Interviewer: The target is large ribosomal subunit protein mL53 from oysters (Ostreidae), possibly just one domain: MKAKGVAINFFTKHITLKPVKQIKFSFDPYKNGVRSIREMMCIVSSPKMIKTNQNVVTKVDIKSDRSSPQMKLDFSDGQTVIFKTENLSTMTIVQKFAKLCRERAEKVTIGESAIFASAKPGKLGKKK

The starting binder is a nanobody, numbered sequentially along its chain: QVQLVESGGGVVQPGRSLRLSCAASGFTFSNYFMGWYRQAPGKQRELVASIVTPFNQINYADSVKGRFTISRDNSKNTMYLQMNSLKPEDTAVYYCARFGLPLGDDPDDDDYWGQGTQVTVSS

The two are predicted to dock like this:
């Protein structure tokens, strides 16, 4: 296993897909900046991940219009989190994904930087 | 070693059909994200159709939806592209592609392309 894969495996051992209803991957495979969303597809489709929830619906929307990649998570509680993955490393995405899943074992919570575009002005510290 | 061999190209009149084949060897076909791309002279290579495995989902470029059909035969390790209602704009070299597994759990995680098959649609 490559060193990168060892680090990712360490973080993914604590992830469960039980709170996840649907995952949608949207990207243009020929565009730059799609390595991390492609890696997330591999992680989500792995046998280990599938065993945590065999009912998760996965959708893949392959684009040809150079649109920015995004990974959309629909949780069973109705909350939606969008990762705009172009400038996020796979490790960053995995860490945030693990946090979202852990928080749902305790209570409903918000995503982090992935939902930046949906934030209301003035709600997140400094005015925007 | 990974090999992708395209066949089935040719010269046809507008409105006709062609069926392309991509014979794959050197890897387990059903484990990989694969697709058809095309490149017209002086233009960038563009996606035509793809099969995302293991999700078993098919995607088409908007310019070919309803006219082209991608399919596969896992027992023959072969992917197909049925191209109906061909237009002059479809003229290009068509490439079969296998995209790598970025986490490297097979012999390599590189992307592979075939040598291409020419499709020419001219009146």
């Amino acid at each position: 296993m490559k060193a990168k894969g060892v680090a990712i495996n360490f973080f993914t051992k604590h992830i469960t897909l039980k709170p996840v209803k649907q995952i949608k991957f949207s990207f243009d495979p020929y565009k730059n900046g799609v390595r991390s969303i492609r890696e997330m597809m591999c992680i989500v489709s792995s046998p280990k991940m599938i065993k945590t929830n065999q009912n998760v619906v996965t959708k893949v929307d392959i684009k040809s219009d150079r649109s920015s990649p995004q990974m959309k998570l629909d949780f069973s509680d109705g909350q939606t989190v969008i990762f705009k993955t172009e400038n996020l490393s796979t490790m960053t995405i995995v860490q945030k994904f693990a946090k979202l899943c852990r928080e749902r074992a305790e209570k409903v919570t918000i995503g982090e930087s992935a939902i930046f575009a949906s934030a209301k002005p003035g709600k997140l510290g400094k005015k925007k | 070693q990974v090999q992708l061999v395209e066949s089935g190209g040719g010269v046809v009149q507008p409105g006709r059909s062609l069926r392309l084949s991509c014979a794959a060897s050197g890897f387990t076909f059903s484990n990989y994200f694969m697709g058809w791309y095309r490149q017209a002279p002086g233009k960038q290579r563009e996606l035509v159709a793809s099969i995302v495995t293991p999700f078993n989902q098919i995607n088409y470029a908007d310019s070919v939806k309803g006219r082209f059909t991608i399919s596969r035969d896992n027992s023959k390790n072969t992917m197909y592209l049925q191209m109906n209602s061909l237009k002059p704009e479809d003229t290009a070299v068509y490439y079969c592609a296998r995209f790598g597994l970025p986490l490297g759990d097979d012999p390599d995680d590189d992307d592979y392309w075939g040598q291409g098959t020419q499709v020419t649609v001219s009146s």

Where do they meet?

Designer: The binder's CDR2 lies along the target's Thr58 to Ile62 strand, while CDR3 meets the helix bearing Arg35, Arg38 and Glu39. Binder Phe33, in CDR1, rests against target Phe27, Pro29 and Ile62. All structures and outcomes here are computed predictions, untested by experiment.

Interviewer: Does p.Ser30Asp + p.Phe33Tyr undermine what the starting design does well?

Designer: Yes, it is predicted to, and no reliable pose emerges. Binder Ser30 has no lasting contact, so I suspect the hydroxyl added at Phe33's nonpolar patch, though the swaps aren't separated.

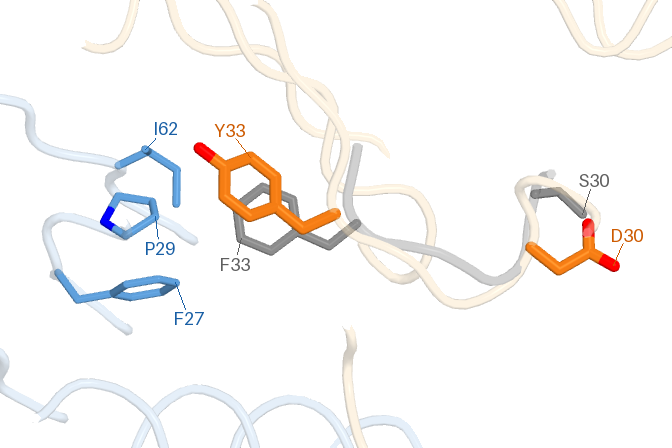
Swaps p.Ser30Asp + p.Phe33Tyr, with old side chains gray, new ones orange, and target Phe27, Pro29 and Ile62 blue. The close-ups each come from a single predicted structure, whose polar contacts are dashed; a bond that most other predictions lack is treated as absent in the text.

Interviewer: In CDR3, does p.Gly100Ser + p.Pro102Arg help or hurt?

Designer: It helps in the model. Binder Pro102 lies against target Arg35, Arg38 and Glu39, whereas arginine only grazes Glu39 and Cys42. However, binder Ser100 and Gly104 gain backbone hydrogen bonds to target Arg38 and Arg35, respectively, and binder Leu101 settles against Arg38 and Met41. Removing the rigid proline may let the loop reseat. This becomes the parent sequence for subsequent swaps.

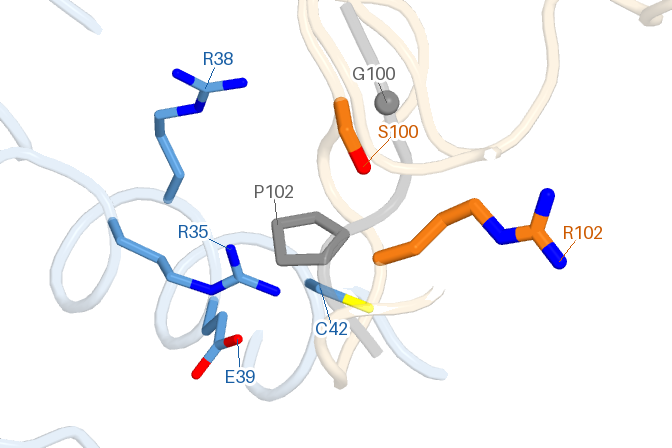
Swaps p.Gly100Ser + p.Pro102Arg beside target Arg35, Arg38, Glu39 and Cys42.

Interviewer: If the p.Phe33Ile variant were made, would it lose grip?

Designer: No, its predicted grip tightens, and the swap is kept. Isoleucine holds target Phe27 but releases Pro29 and Ile62. Binder Leu103 gains target Ile8, while binder Gly104 loses a hydrogen bond to Glu39. A smaller hydrophobic residue may fit more easily, but the contacts don't clearly explain the gain.

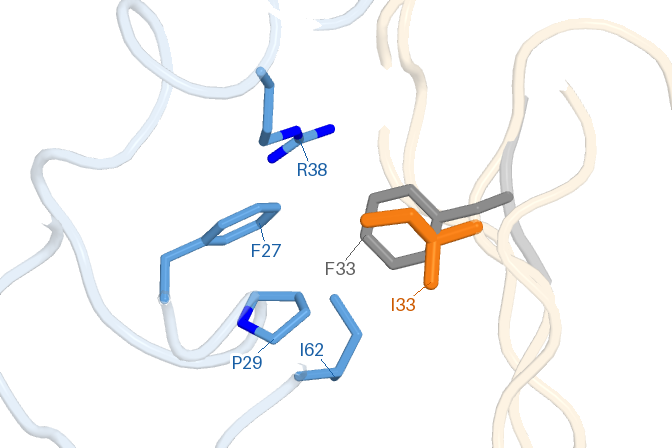
Swap p.Phe33Ile among target Phe27, Pro29, Arg38 and Ile62.

Interviewer: Does p.Ser100Gln undermine the parent sequence?

Designer: No, it keeps pace in the prediction, so serine stays. Both residues make a backbone hydrogen bond to target Arg38, which may explain the tie. Binder Ile33 gains target Ile62 and binder Phe55 gains Phe25, without evident benefit.

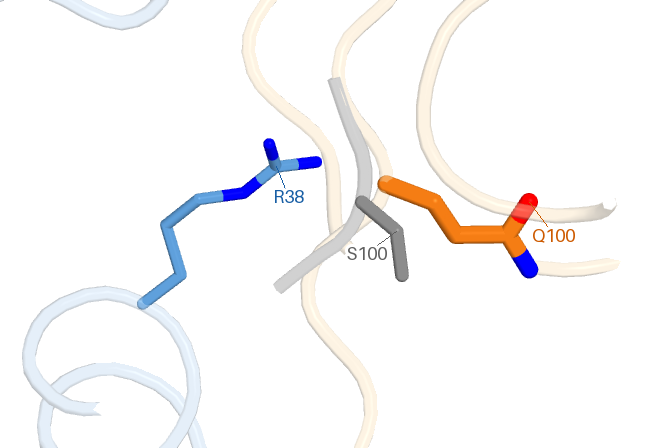
Swap p.Ser100Gln beside target Arg38.

Interviewer: Does p.Phe99Leu + p.Asp111Glu help or hurt?

Designer: It hurts badly in the model, leaving no trustworthy pose. In CDR3, Phe99 covers target Pro29 and Asp111 forms a salt bridge with target Arg38. Even conservative swaps may spoil these, since leucine lacks the flat ring and glutamate carries its charge farther out.

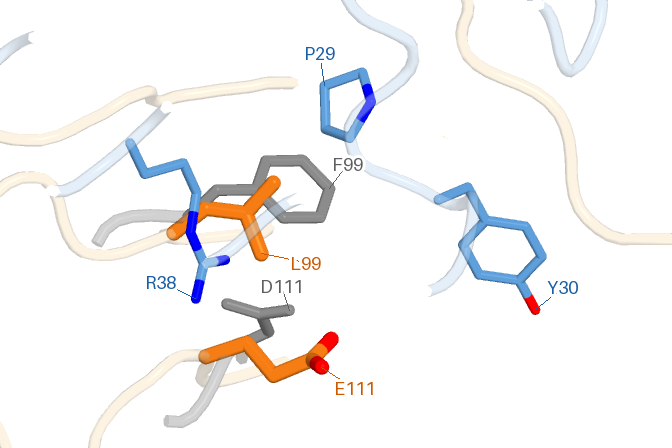
Swaps p.Phe99Leu + p.Asp111Glu near target Pro29, Tyr30 and Arg38.

Interviewer: Would p.Ile33Phe + p.Ser100Gly loosen the grip?

Designer: Yes, the predicted grip loosens greatly. Without a dependable pose, I can't follow their contacts with target Phe27 and Arg38. This design is the start plus Arg102, so that arginine alone seems insufficient for the earlier gain.

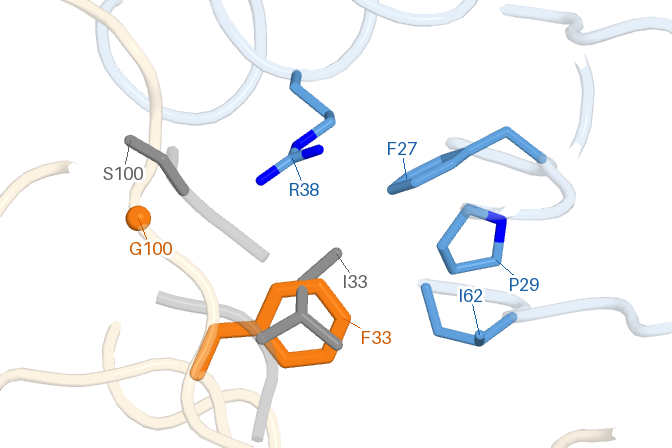
Swaps p.Ile33Phe + p.Ser100Gly with target Phe27, Pro29, Arg38 and Ile62.

Interviewer: Does p.Ile33Trp + p.Leu103Gln undermine the parent sequence?

Designer: Yes, severely, by prediction. Tryptophan keeps target Phe27 and adds Pro29, Arg38 and Ile62. Glutamine gives up leucine's contacts with target Gly5, Ile8 and Ile43, staying on Glu39 and making a backbone hydrogen bond to Arg35. Crowding at binder position 33 or lost nonpolar packing at 103 could outweigh the additions.

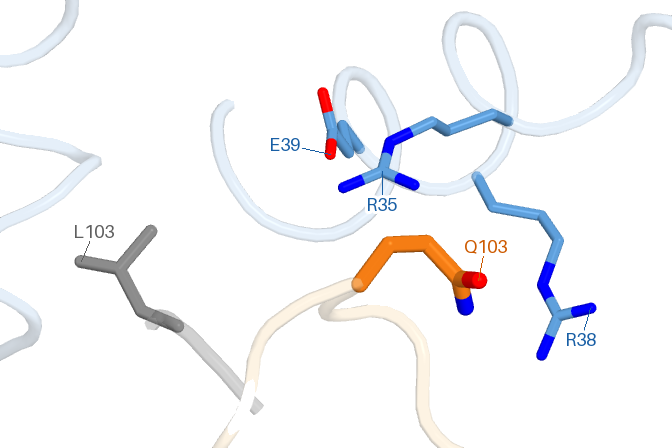
Swap p.Leu103Gln near target Arg35, Arg38 and Glu39, with the old binder laid onto the new pose.

Interviewer: Does p.Phe55Met + p.Phe99Ser help or hurt?

Designer: It hurts greatly in the prediction, and the binder's placement is uncertain. Two rings go at once: CDR2's Phe55 from target Met41, Ser45, Thr58 and Val60, and binder Phe99 from Pro29. Flexible methionine and small, polar serine probably cover those surfaces poorly.

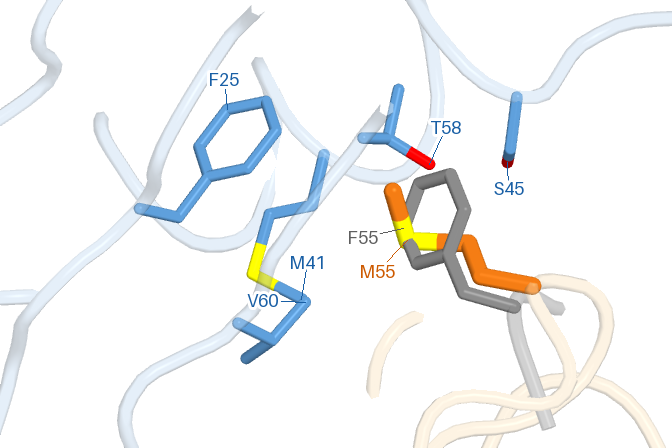
Swap p.Phe55Met among target Phe25, Met41, Ser45, Thr58 and Val60.

Interviewer: Would a design with p.Ile33Glu + p.Leu101Met lose grip?

Designer: Yes, a much looser grip is expected, with no convincing pose. Putting a charge against target Phe27 is plausibly costly, though methionine may also fit Arg38 and Met41 less well than binder Leu101 does.

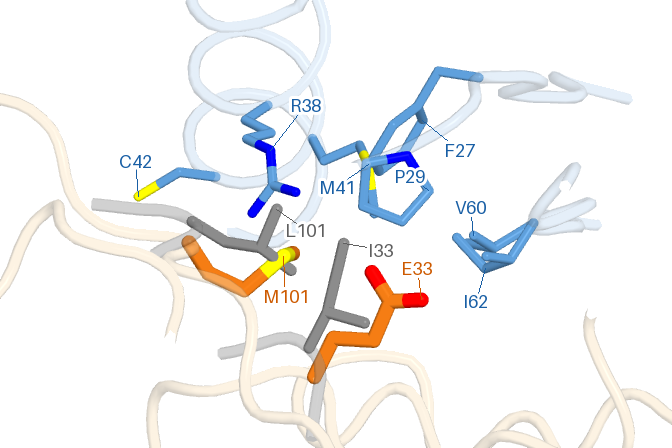
Swaps p.Ile33Glu + p.Leu101Met with target residues including Phe27, Arg38 and Met41.

Interviewer: Does p.Pro54Leu + p.Arg102Pro undermine the parent sequence?

Designer: Yes, the predicted setback is large. In CDR2, leucine leans on target Ser45, which proline only brushes. The restored binder Pro102 presses on target Glu39, while neighboring Leu103 loses both Glu39 and Ile8. Proline restricts the backbone, so either swap might reshape its loop.

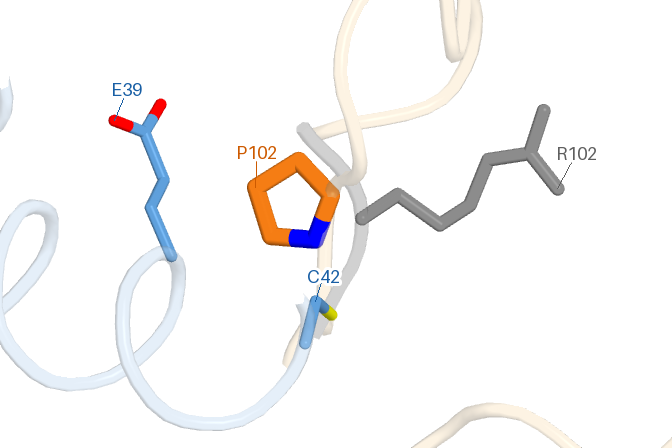
Swap p.Arg102Pro beside target Glu39 and Cys42.

Interviewer: Does p.Ser100Gly + p.Leu101Gly help or hurt?

Designer: It hurts heavily in the model. The backbone bond to target Arg38 and leucine's packing against Arg38 and Met41 give way to glancing contacts. The binder's framework also loses hydrogen bonds to target Ser64 and Arg66. Adjacent glycines probably leave CDR3 too mobile and its surface underfilled.

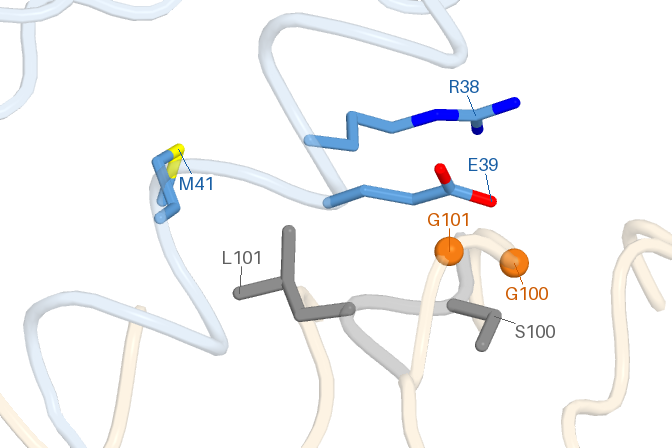
Swaps p.Ser100Gly + p.Leu101Gly near target Arg38, Glu39 and Met41.

Interviewer: Would p.Leu103Thr + p.Asp111Tyr cost grip?

Designer: Yes, the modelled grip loosens. Threonine hydrogen-bonds to target Glu39 but leaves Gly5, Ile8 and Ile43. Tyrosine trades the salt bridge with target Arg38 for a bond to Pro29's backbone, and binder Asp110 takes over the bridge. The new polar contacts apparently don't repay the losses.

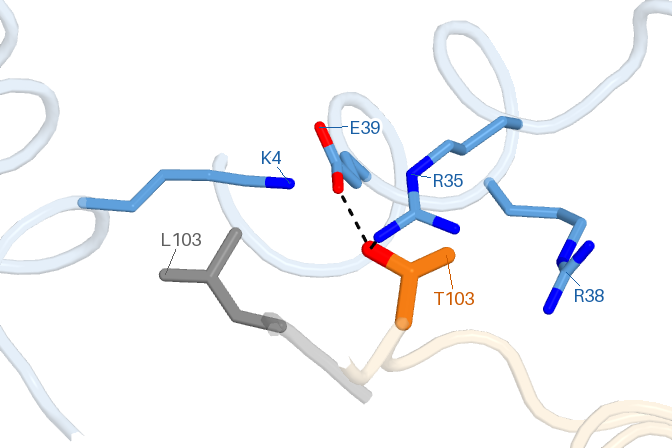
Swap p.Leu103Thr near target Lys4, Arg35, Arg38 and Glu39, with the old binder laid onto the new pose.

Interviewer: Does p.Asp109Glu undermine anything?

Designer: No, it is predicted to keep pace, and the parent sequence stands. This CDR3 aspartate only skims target Arg35, and glutamate finds no stable partner, so neither acid seems to contribute much.

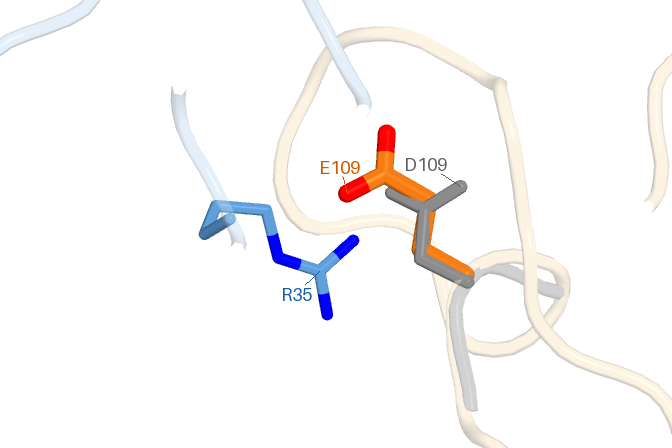
Swap p.Asp109Glu beside target Arg35.

Interviewer: Does p.Leu101Gln + p.Leu103Trp help or hurt?

Designer: It hurts sharply in the prediction, with no credible pose. Binder Leu101 covers target Arg38 and Met41, and binder Leu103 sits among Gly5, Ile8, Glu39 and Ile43. Glutamine may be too polar for the first site, or tryptophan too bulky for the second.

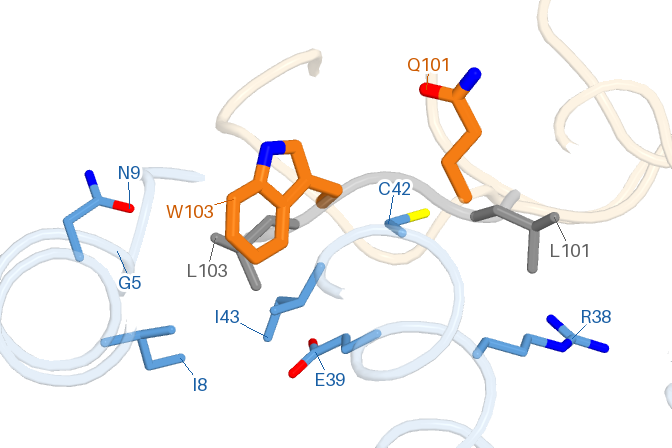
Swaps p.Leu101Gln + p.Leu103Trp with target residues including Ile8, Arg38, Glu39 and Ile43.

Interviewer: In CDR2, would p.Gln57Leu + p.Asn59Trp loosen the grip?

Designer: Yes, the computed grip is far weaker. Binder Gln57 hydrogen-bonds to the target backbone at Thr58 and Val60, and binder Asn59 at Val60 and Ile62. Their replacements still touch the strand, but only the Ile62 bond survives. This strand edge seems to need polar partners.

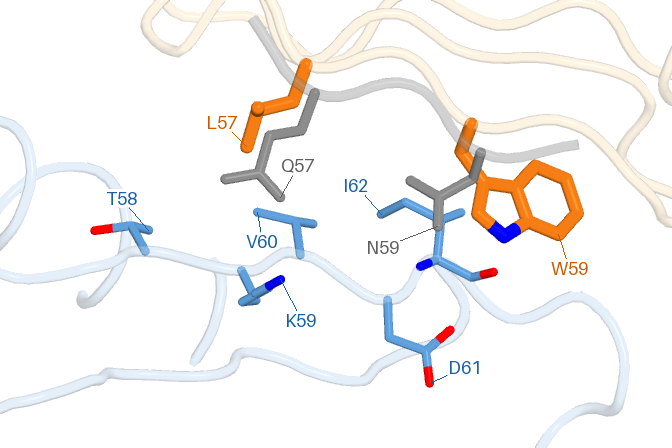
Swaps p.Gln57Leu + p.Asn59Trp along target Thr58 through Ile62.

Interviewer: Does p.Ser100Gly + p.Asp109Phe undermine the parent sequence?

Designer: No, it is predicted to build on it, and both swaps are kept. Where aspartate hardly engages, phenylalanine lies against target Arg35 and Arg38 and adds a backbone hydrogen bond to Arg38. Binder Gly100 retains serine's backbone bond, while Ile33 and Gly104 regain target Ile62 and Glu39, respectively. Aromatic rings pair well with arginine, a plausible explanation, though Phe109 isn't assessed alone.

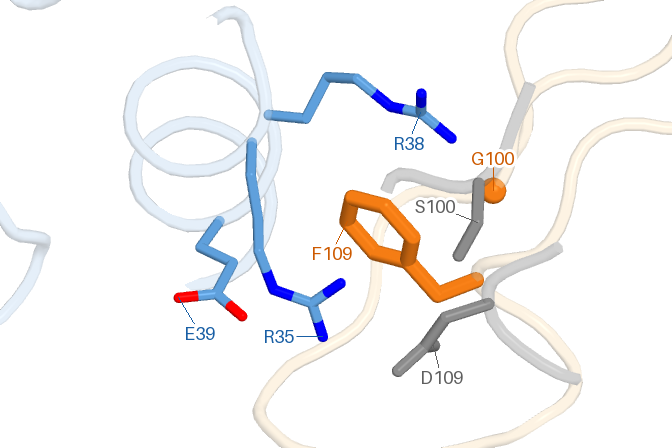
Swaps p.Ser100Gly + p.Asp109Phe beside target Arg35, Arg38 and Glu39.

Interviewer: Does p.Val52Ala + p.Phe55Val help or hurt?

Designer: It hurts badly in the model, and no pose is reliable. In CDR2, Val52 covers target Val60 and Ile62, while Phe55 spans the target's helix and strand. Shrinking both probably leaves hydrophobic gaps.

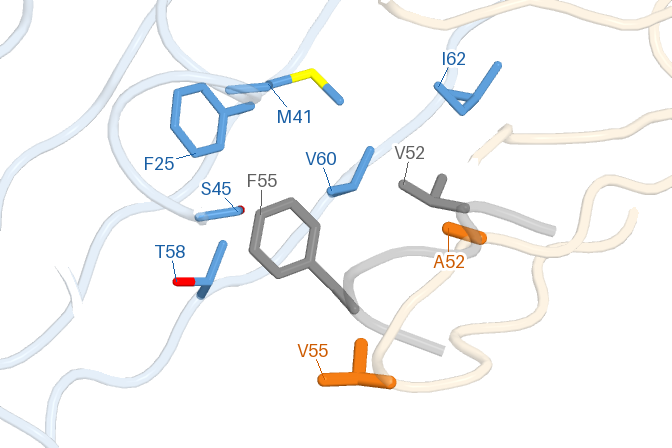
Swaps p.Val52Ala + p.Phe55Val among target Phe25, Met41, Ser45, Thr58, Val60 and Ile62.

Interviewer: Which design comes out best?

Designer: The one carrying p.Phe33Ile + p.Pro102Arg + p.Asp109Phe, with position 100 back at glycine. It is predicted to be far better than the start, with a confidently modelled interface: QVQLVESGGGVVQPGRSLRLSCAASGFTFSNYIMGWYRQAPGKQRELVASIVTPFNQINYADSVKGRFTISRDNSKNTMYLQMNSLKPEDTAVYYCARFGLRLGDDPDFDDYWGQGTQVTVSS

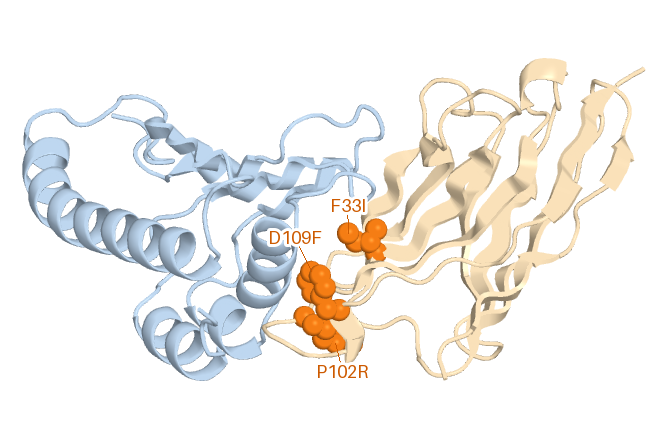
The final complex, with the target pale blue, the binder pale orange and side chains that differ from the start as orange spheres.

Interviewer: So what does this target want from a binder?

Designer: Along the target strand, the predictions favor the binder amides Gln57 and Asn59 for backbone hydrogen bonds, with Val52 and Phe55 supplying hydrophobic bulk. They favor compact, nonpolar Ile33 against target Phe27 and Ile62, and aromatic Phe99 on target Pro29. Framework Arg45 and Trp113 cover target Tyr30, though neither is varied.

At the helix, they favor binder Leu101 and Leu103 on target Met41 and Ile43, Phe109 against the target's arginines, and Asp111 pairing with target Arg38. Binder position 100 works through a backbone bond and tolerates several residues depending on context, while Arg102 may matter mostly for loop shape.

They disfavor polar or bulky residues at binder position 33, polar replacements for the leucines, shrinking the hydrophobic anchors, and trading the strand's hydrogen bonds for nonpolar bulk. Most of those warnings come from paired swaps, so each residue's share remains an inference.